The binder covered a surface of hydroperoxy fatty acid reductase gpx1 made mostly of loops. An exposed tryptophan, a run of hydrophobic side chains and several accessible backbone groups lay across it, with charged residues at the rim. All structures and binding effects described here were computed, and none was measured in an experiment.

The target sequence was: MTAQANNTIYGFSANALDGSPVALRDFEGKVLLIVNTASQCGFTPQYQGLQALYNRFGDRGFTVLGFPCNQFGQQEPGGSGEIKNFCETRYGVTFPLFEKVEVNGPNAHPLFKFLTAASPGMAIPFLGGAEDIKWNFTKFLVDRQGKVVKRYGSIAKPDEIAADIEKLL

The starting design, a helical minibinder of 87 residues, was: MSEEEEDRNLERVARRLVEIARRGGPVDAVVEEMLEVVKRFLRRHFSEEEAAALIRQFREFSSGGNKNSLIEMIVFIFEVEEERRRQ

Helix 4 of the binder made most of the starting contacts. Its N68, I71, E72 and V75 gathered around target W135, while F76, E79 and V80 met target I155, and F78 and E82 reached target M122. From helix 1, V18, A21 and R22 lay against target P125 and F126, and from helix 3, F61 covered target G42 and F43. Each mutant was made from the working design, the best found up to that point, and was compared with it.

The mutation E82L, in helix 4, was predicted to diminish binding. The glutamate had rested against target M122, and the leucine did the same without finding another partner. Leucine is a natural neighbor for methionine, so the contacts did not explain the decline, and E82 was kept.

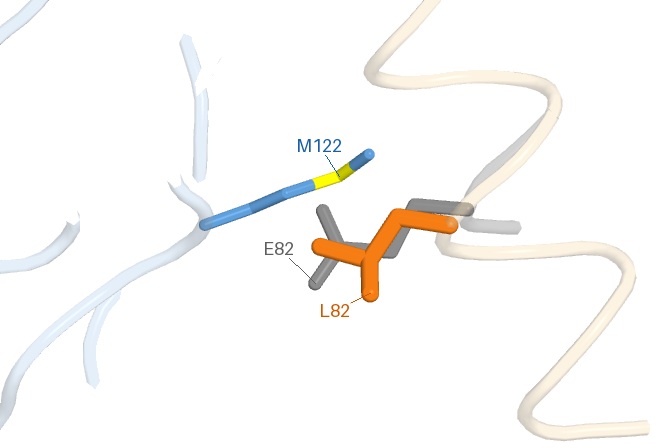
E82L is shown beside target M122, with the old side chain in gray, the new one in orange and the target in blue. Dashes in these pictures mark polar contacts in a single prediction; the discussion ignores those that don't recur across predictions.

In helix 1, R22A was predicted to be harmful. The arginine had lain against target F126, whereas the alanine made no lasting contact with the target. Arginine offers an aromatic ring both a long aliphatic stem and a flat, charged tip, and a methyl group was probably too short to replace either. The working design retained R22.

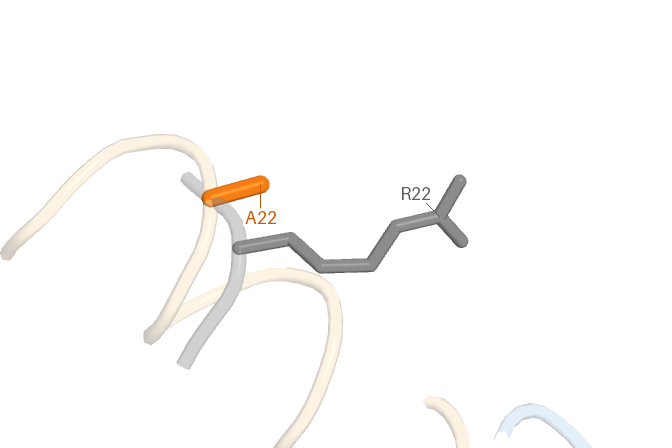
R22A is shown with the old binder laid onto the new pose, and no target residue is near enough to be drawn.

F78Y was predicted to boost binding. Both rings at this helix 4 position sat against target M122, I124 and P125, so the hydrophobic contact survived the addition of a hydroxyl. No new hydrogen bond to the target appeared. A polar tip may have suited a partly exposed ring, although the contacts did not establish a cause. This mutant became the working design.

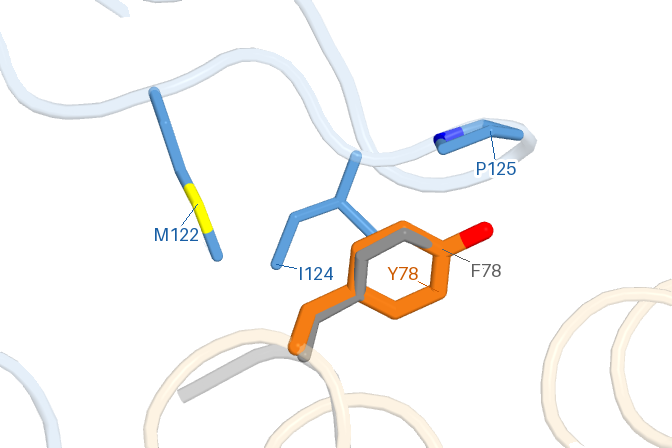
F78Y is shown with target M122, I124 and P125.

Together, I74L and V75M in helix 4 were predicted to diminish binding sharply. Binder I74 had only grazed target I124 and L127, while V75 had sat against target W135. The mutant could not be placed reliably on the target, leaving no new contacts to interpret. A long methionine may have crowded the tryptophan, or leucine's different branching may have disturbed the fit nearby. Neither mutation was tested alone, and both were dropped.

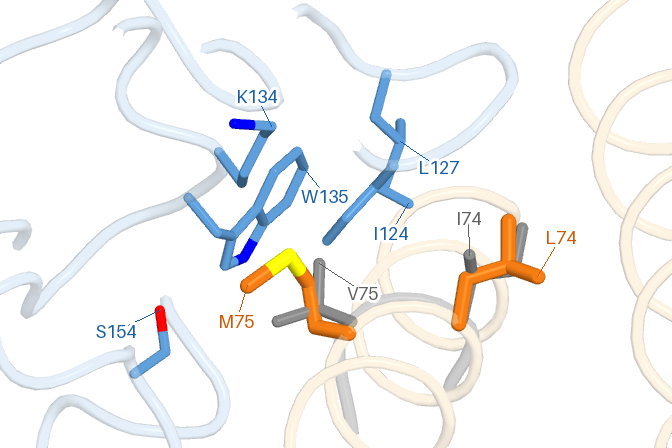
V75M and I74L are shown among target I124, L127, K134, W135 and S154.

Another helix 4 pair, I71V with E82D, was predicted to be very harmful. In the working design, I71 touched target L127 and W135, and E82 touched target M122. The mutant had no trustworthy binding arrangement. Each mutation removed a carbon and could have left its side chain short of its hydrophobic partners, but their effects could not be separated. The pair was discarded.

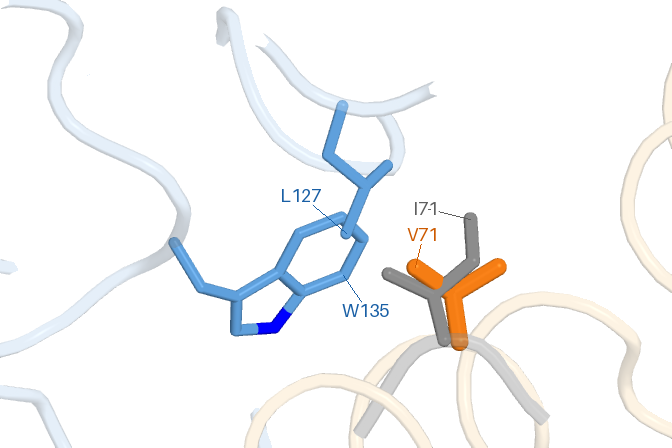
I71V is shown with target L127 and W135.

Combining V18W in helix 1 with N68S in helix 4 was predicted to be harmless, leaving binding about level. Binder V18 had touched target P125 and F126, and the tryptophan touched only F126. Binder N68 had hydrogen-bonded to the backbone of target G73 and lain against G73, Q75 and W135, of which the shorter serine kept only W135. Elsewhere, binder R22 left target F126, and binder R86 was no longer close to the like-charged target K150. Relief of that repulsion or the larger ring at position 18 might have offset the losses. With no net gain, the working design stayed as it was.

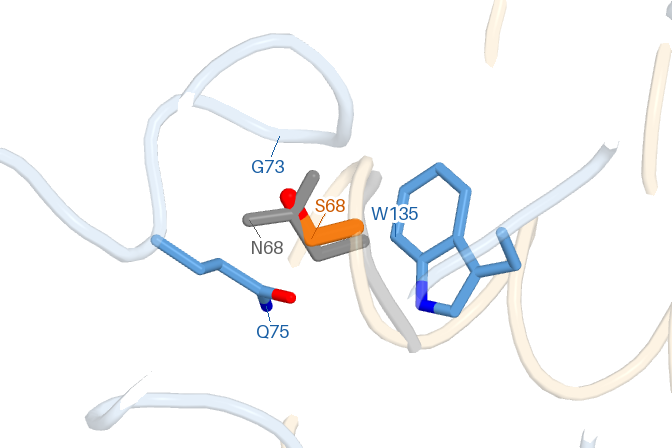
N68S is shown with target G73, Q75 and W135.

A large drop in binding was predicted for E79P. This helix 4 glutamate had nestled against target G153, S154 and I155 and hydrogen-bonded to the backbone of S154 and I155. With proline, the position of the binder was uncertain. Proline cannot reproduce those side-chain hydrogen bonds and also tends to distort a helix, so either could have contributed. It was not adopted.

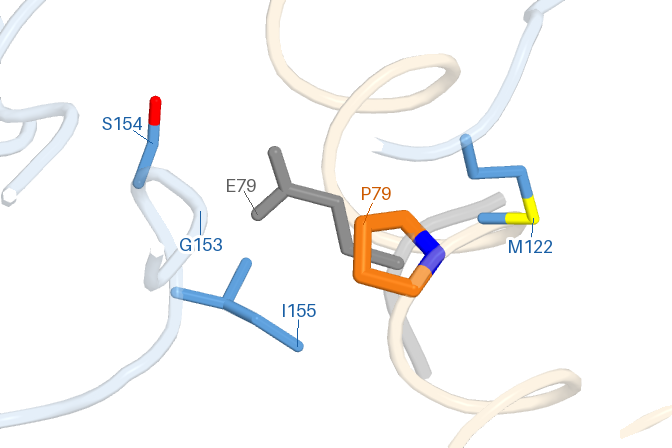
E79P is shown with target M122, G153, S154 and I155.

At the same position, E79M was predicted to diminish binding greatly. The glutamate's hold on the target G153 to I155 loop again gave way to a complex too uncertain to read. Methionine is comfortable in helices and similar to glutamate in reach, which suggested that the missing carboxylate mattered in its own right. The working design kept E79.

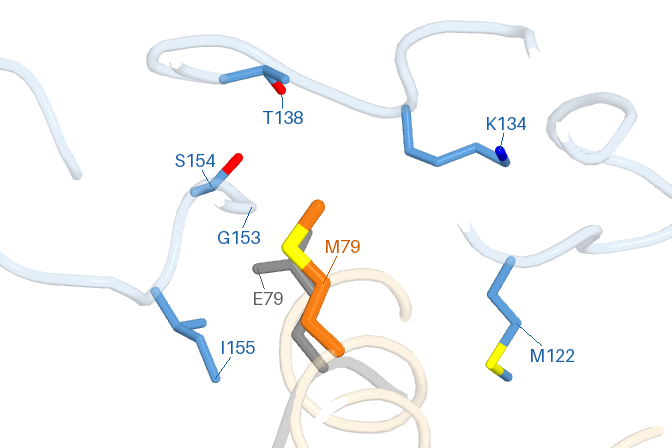
E79M is shown with target M122, K134, T138, G153, S154 and I155.

E79L was predicted to be harmful, though less severely. The leucine still touched target I155 but lost G153, S154 and the backbone hydrogen bonds, and the binder shifted. Binder A14 met target F126, F58 met target G42, and Q57 hydrogen-bonded to the G42 backbone. Meanwhile, R22 left target F126, and F61 left target G42 and F43. Those new contacts may have partly compensated, but the mutant was set aside. Taken together, the substitutions at position 79 implied that this target loop favored a hydrogen-bond acceptor over a nonpolar side chain.

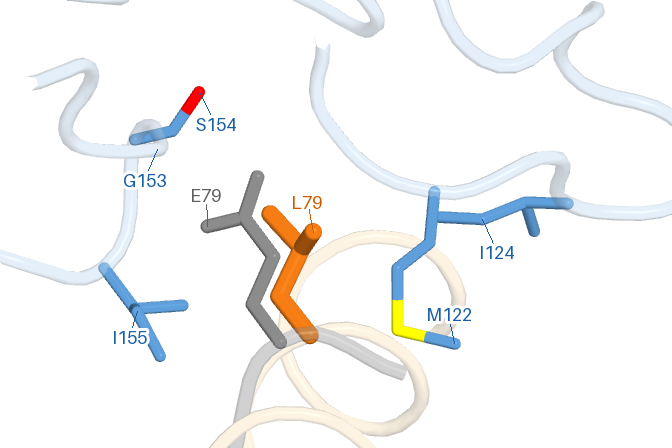
E79L is shown with target M122, I124, G153, S154 and I155.

One turn farther along helix 4, E83R was predicted to be helpful. The glutamate had made no persistent contact, whereas the arginine formed a salt bridge with target E160. Binder Q57 also came to rest against target I155. The likely benefit was a long, positive side chain that could reach an acidic residue at the rim, where the old one had carried the same charge as the target. R83 joined Y78 in the working design.

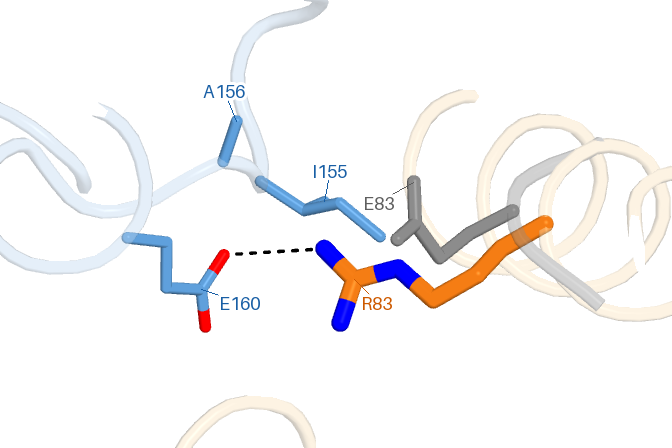
E83R is shown with target I155, A156 and E160.

V18A in helix 1 and F76Y in helix 4 were jointly predicted to diminish binding by a wide margin. Binder V18 had only brushed target F126 in this working design, and the alanine had no stable contact. The tyrosine lay against target I155, as the phenylalanine had. Binder E72 gained a hydrogen bond to target Q75, and R83 reached target I155. However, R22 lost target F126, Q57 lost I155, and F61 lost F43. These scattered changes suggested that the binder sat less well, without showing which mutation was responsible. Neither was kept.

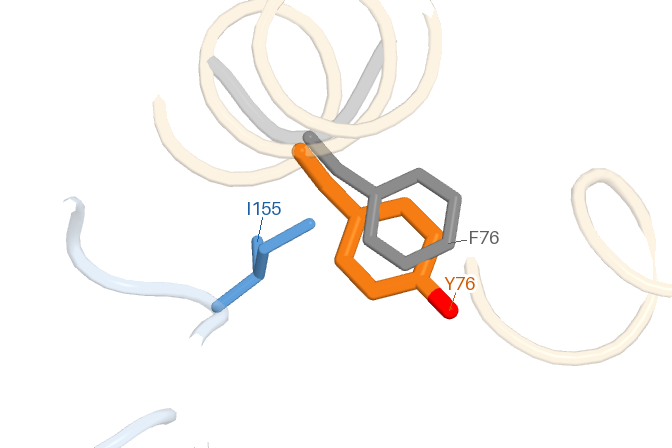
F76Y is shown beside target I155.

The pairing of G25E in a loop with G64K in helix 3 was predicted to boost binding. Neither glycine had held a contact with the target. The new glutamate made none either, and the lysine only skimmed target G42. Binder I71 gained target F126, while Q57 lost target I155. The direct contacts explained little of the gain. Replacing a flexible glycine may have steadied helix 3, but neither mutation could be credited alone. Both entered the working design.

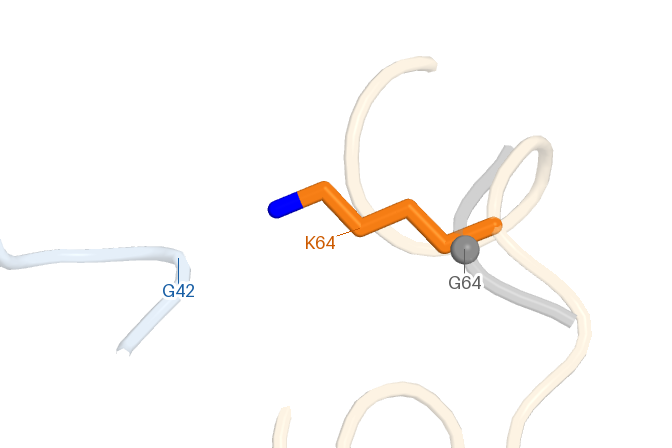
G64K is shown beside target G42.

For A53P in helix 3 with E72D in helix 4, the predicted effect was harmful. Binder A53 had made glancing contact with target K157, which the proline lost. Binder E72 had hydrogen-bonded to target W135 and the backbone of G42, while leaning against F43 and W135. The aspartate kept the W135 hydrogen bond and the F43 contact, but lost the bond to G42 and the close fit against W135. Binder Q57 picked up target F43. The shorter acid seemed unable to span the site, though the proline might also have mattered. The mutant was not carried forward.

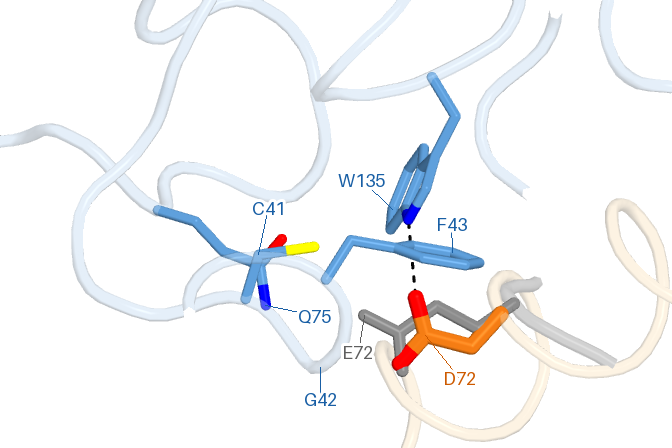
E72D is shown with target C41, G42, F43, Q75 and W135.

On its own, E72D was predicted to diminish binding substantially. Where the glutamate had linked target G42, F43 and W135, the aspartate gave no dependable model of the complex. Since the charge was unchanged, reach was probably what counted. The contacts did not reveal why the decline had been milder alongside A53P. E72 remained in place.

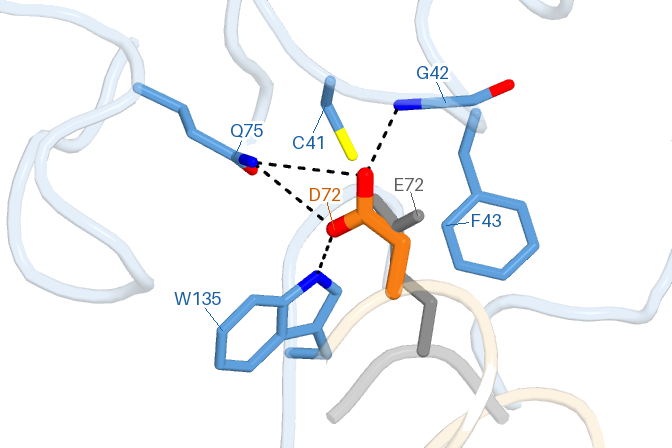
E72D, made alone, is shown with target C41, G42, F43, Q75 and W135.

F76Y by itself was predicted to be strongly harmful. The ring still met target I155, and once more binder E72 gained a hydrogen bond to target Q75 and R83 reached target I155. In helix 1, however, V18 lost target P125, and A21 and R22 lost target F126. The hydroxyl may have fitted poorly in a hydrophobic space and tilted the binder away from that loop. F76Y could therefore have accounted for much of the earlier decline with V18A, although the working design had changed in between. F76 was retained.

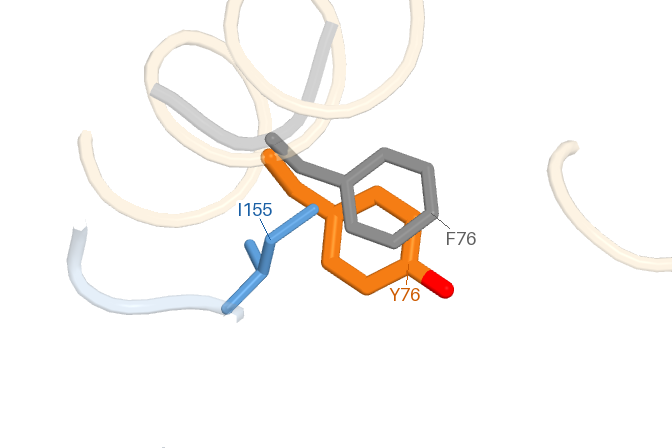
F76Y, made alone, is shown beside target I155.

The best design overall carried G25E, G64K, F78Y and E83R. It was predicted to bind far better than the starting design, and its interface was modelled with confidence.

Its sequence was: MSEEEEDRNLERVARRLVEIARRGEPVDAVVEEMLEVVKRFLRRHFSEEEAAALIRQFREFSSKGNKNSLIEMIVFIYEVEERRRRQ

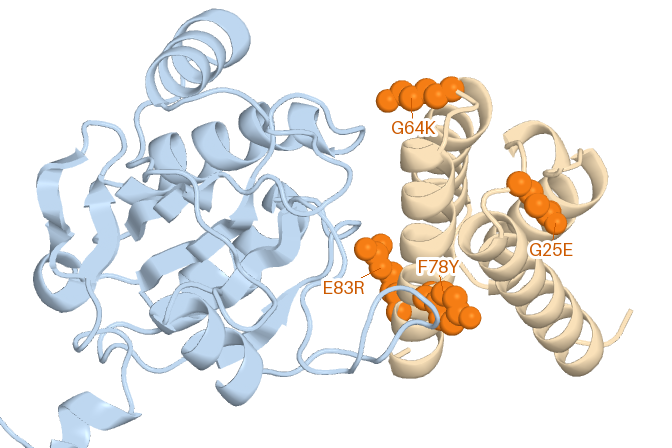
The whole final complex is shown with the target in pale blue, the binder in pale orange and the side chains that differ from the start as orange spheres.

For this target, the predictions favored a helix held by glutamates at binder positions 72 and 79. E72 linked target W135 to the G42 backbone, and E79 engaged the backbone of target S154 and I155. Around them, the preferred design had I71 and V75 against target W135, phenylalanine at 76 against target I155, and tyrosine at 78 against target I124 and P125. At the edges, the predictions favored R22 on target F126, E82 beside target M122, and R83 opposite target E160. E25 and K64 were supported only as a pair, and binder R86 remained near the like-charged target K150, a possible repulsion never tested alone.

The changes to avoid, by these predictions, were a shorter acid at 72, a nonpolar residue at 79, tyrosine at 76, alanine at 22 and leucine at 82. The paired changes I74L with V75M and I71V with E82D were also strongly disfavored. Overall, the predictions favored keeping the length and chemistry of the central side chains and seeking gains toward the rim.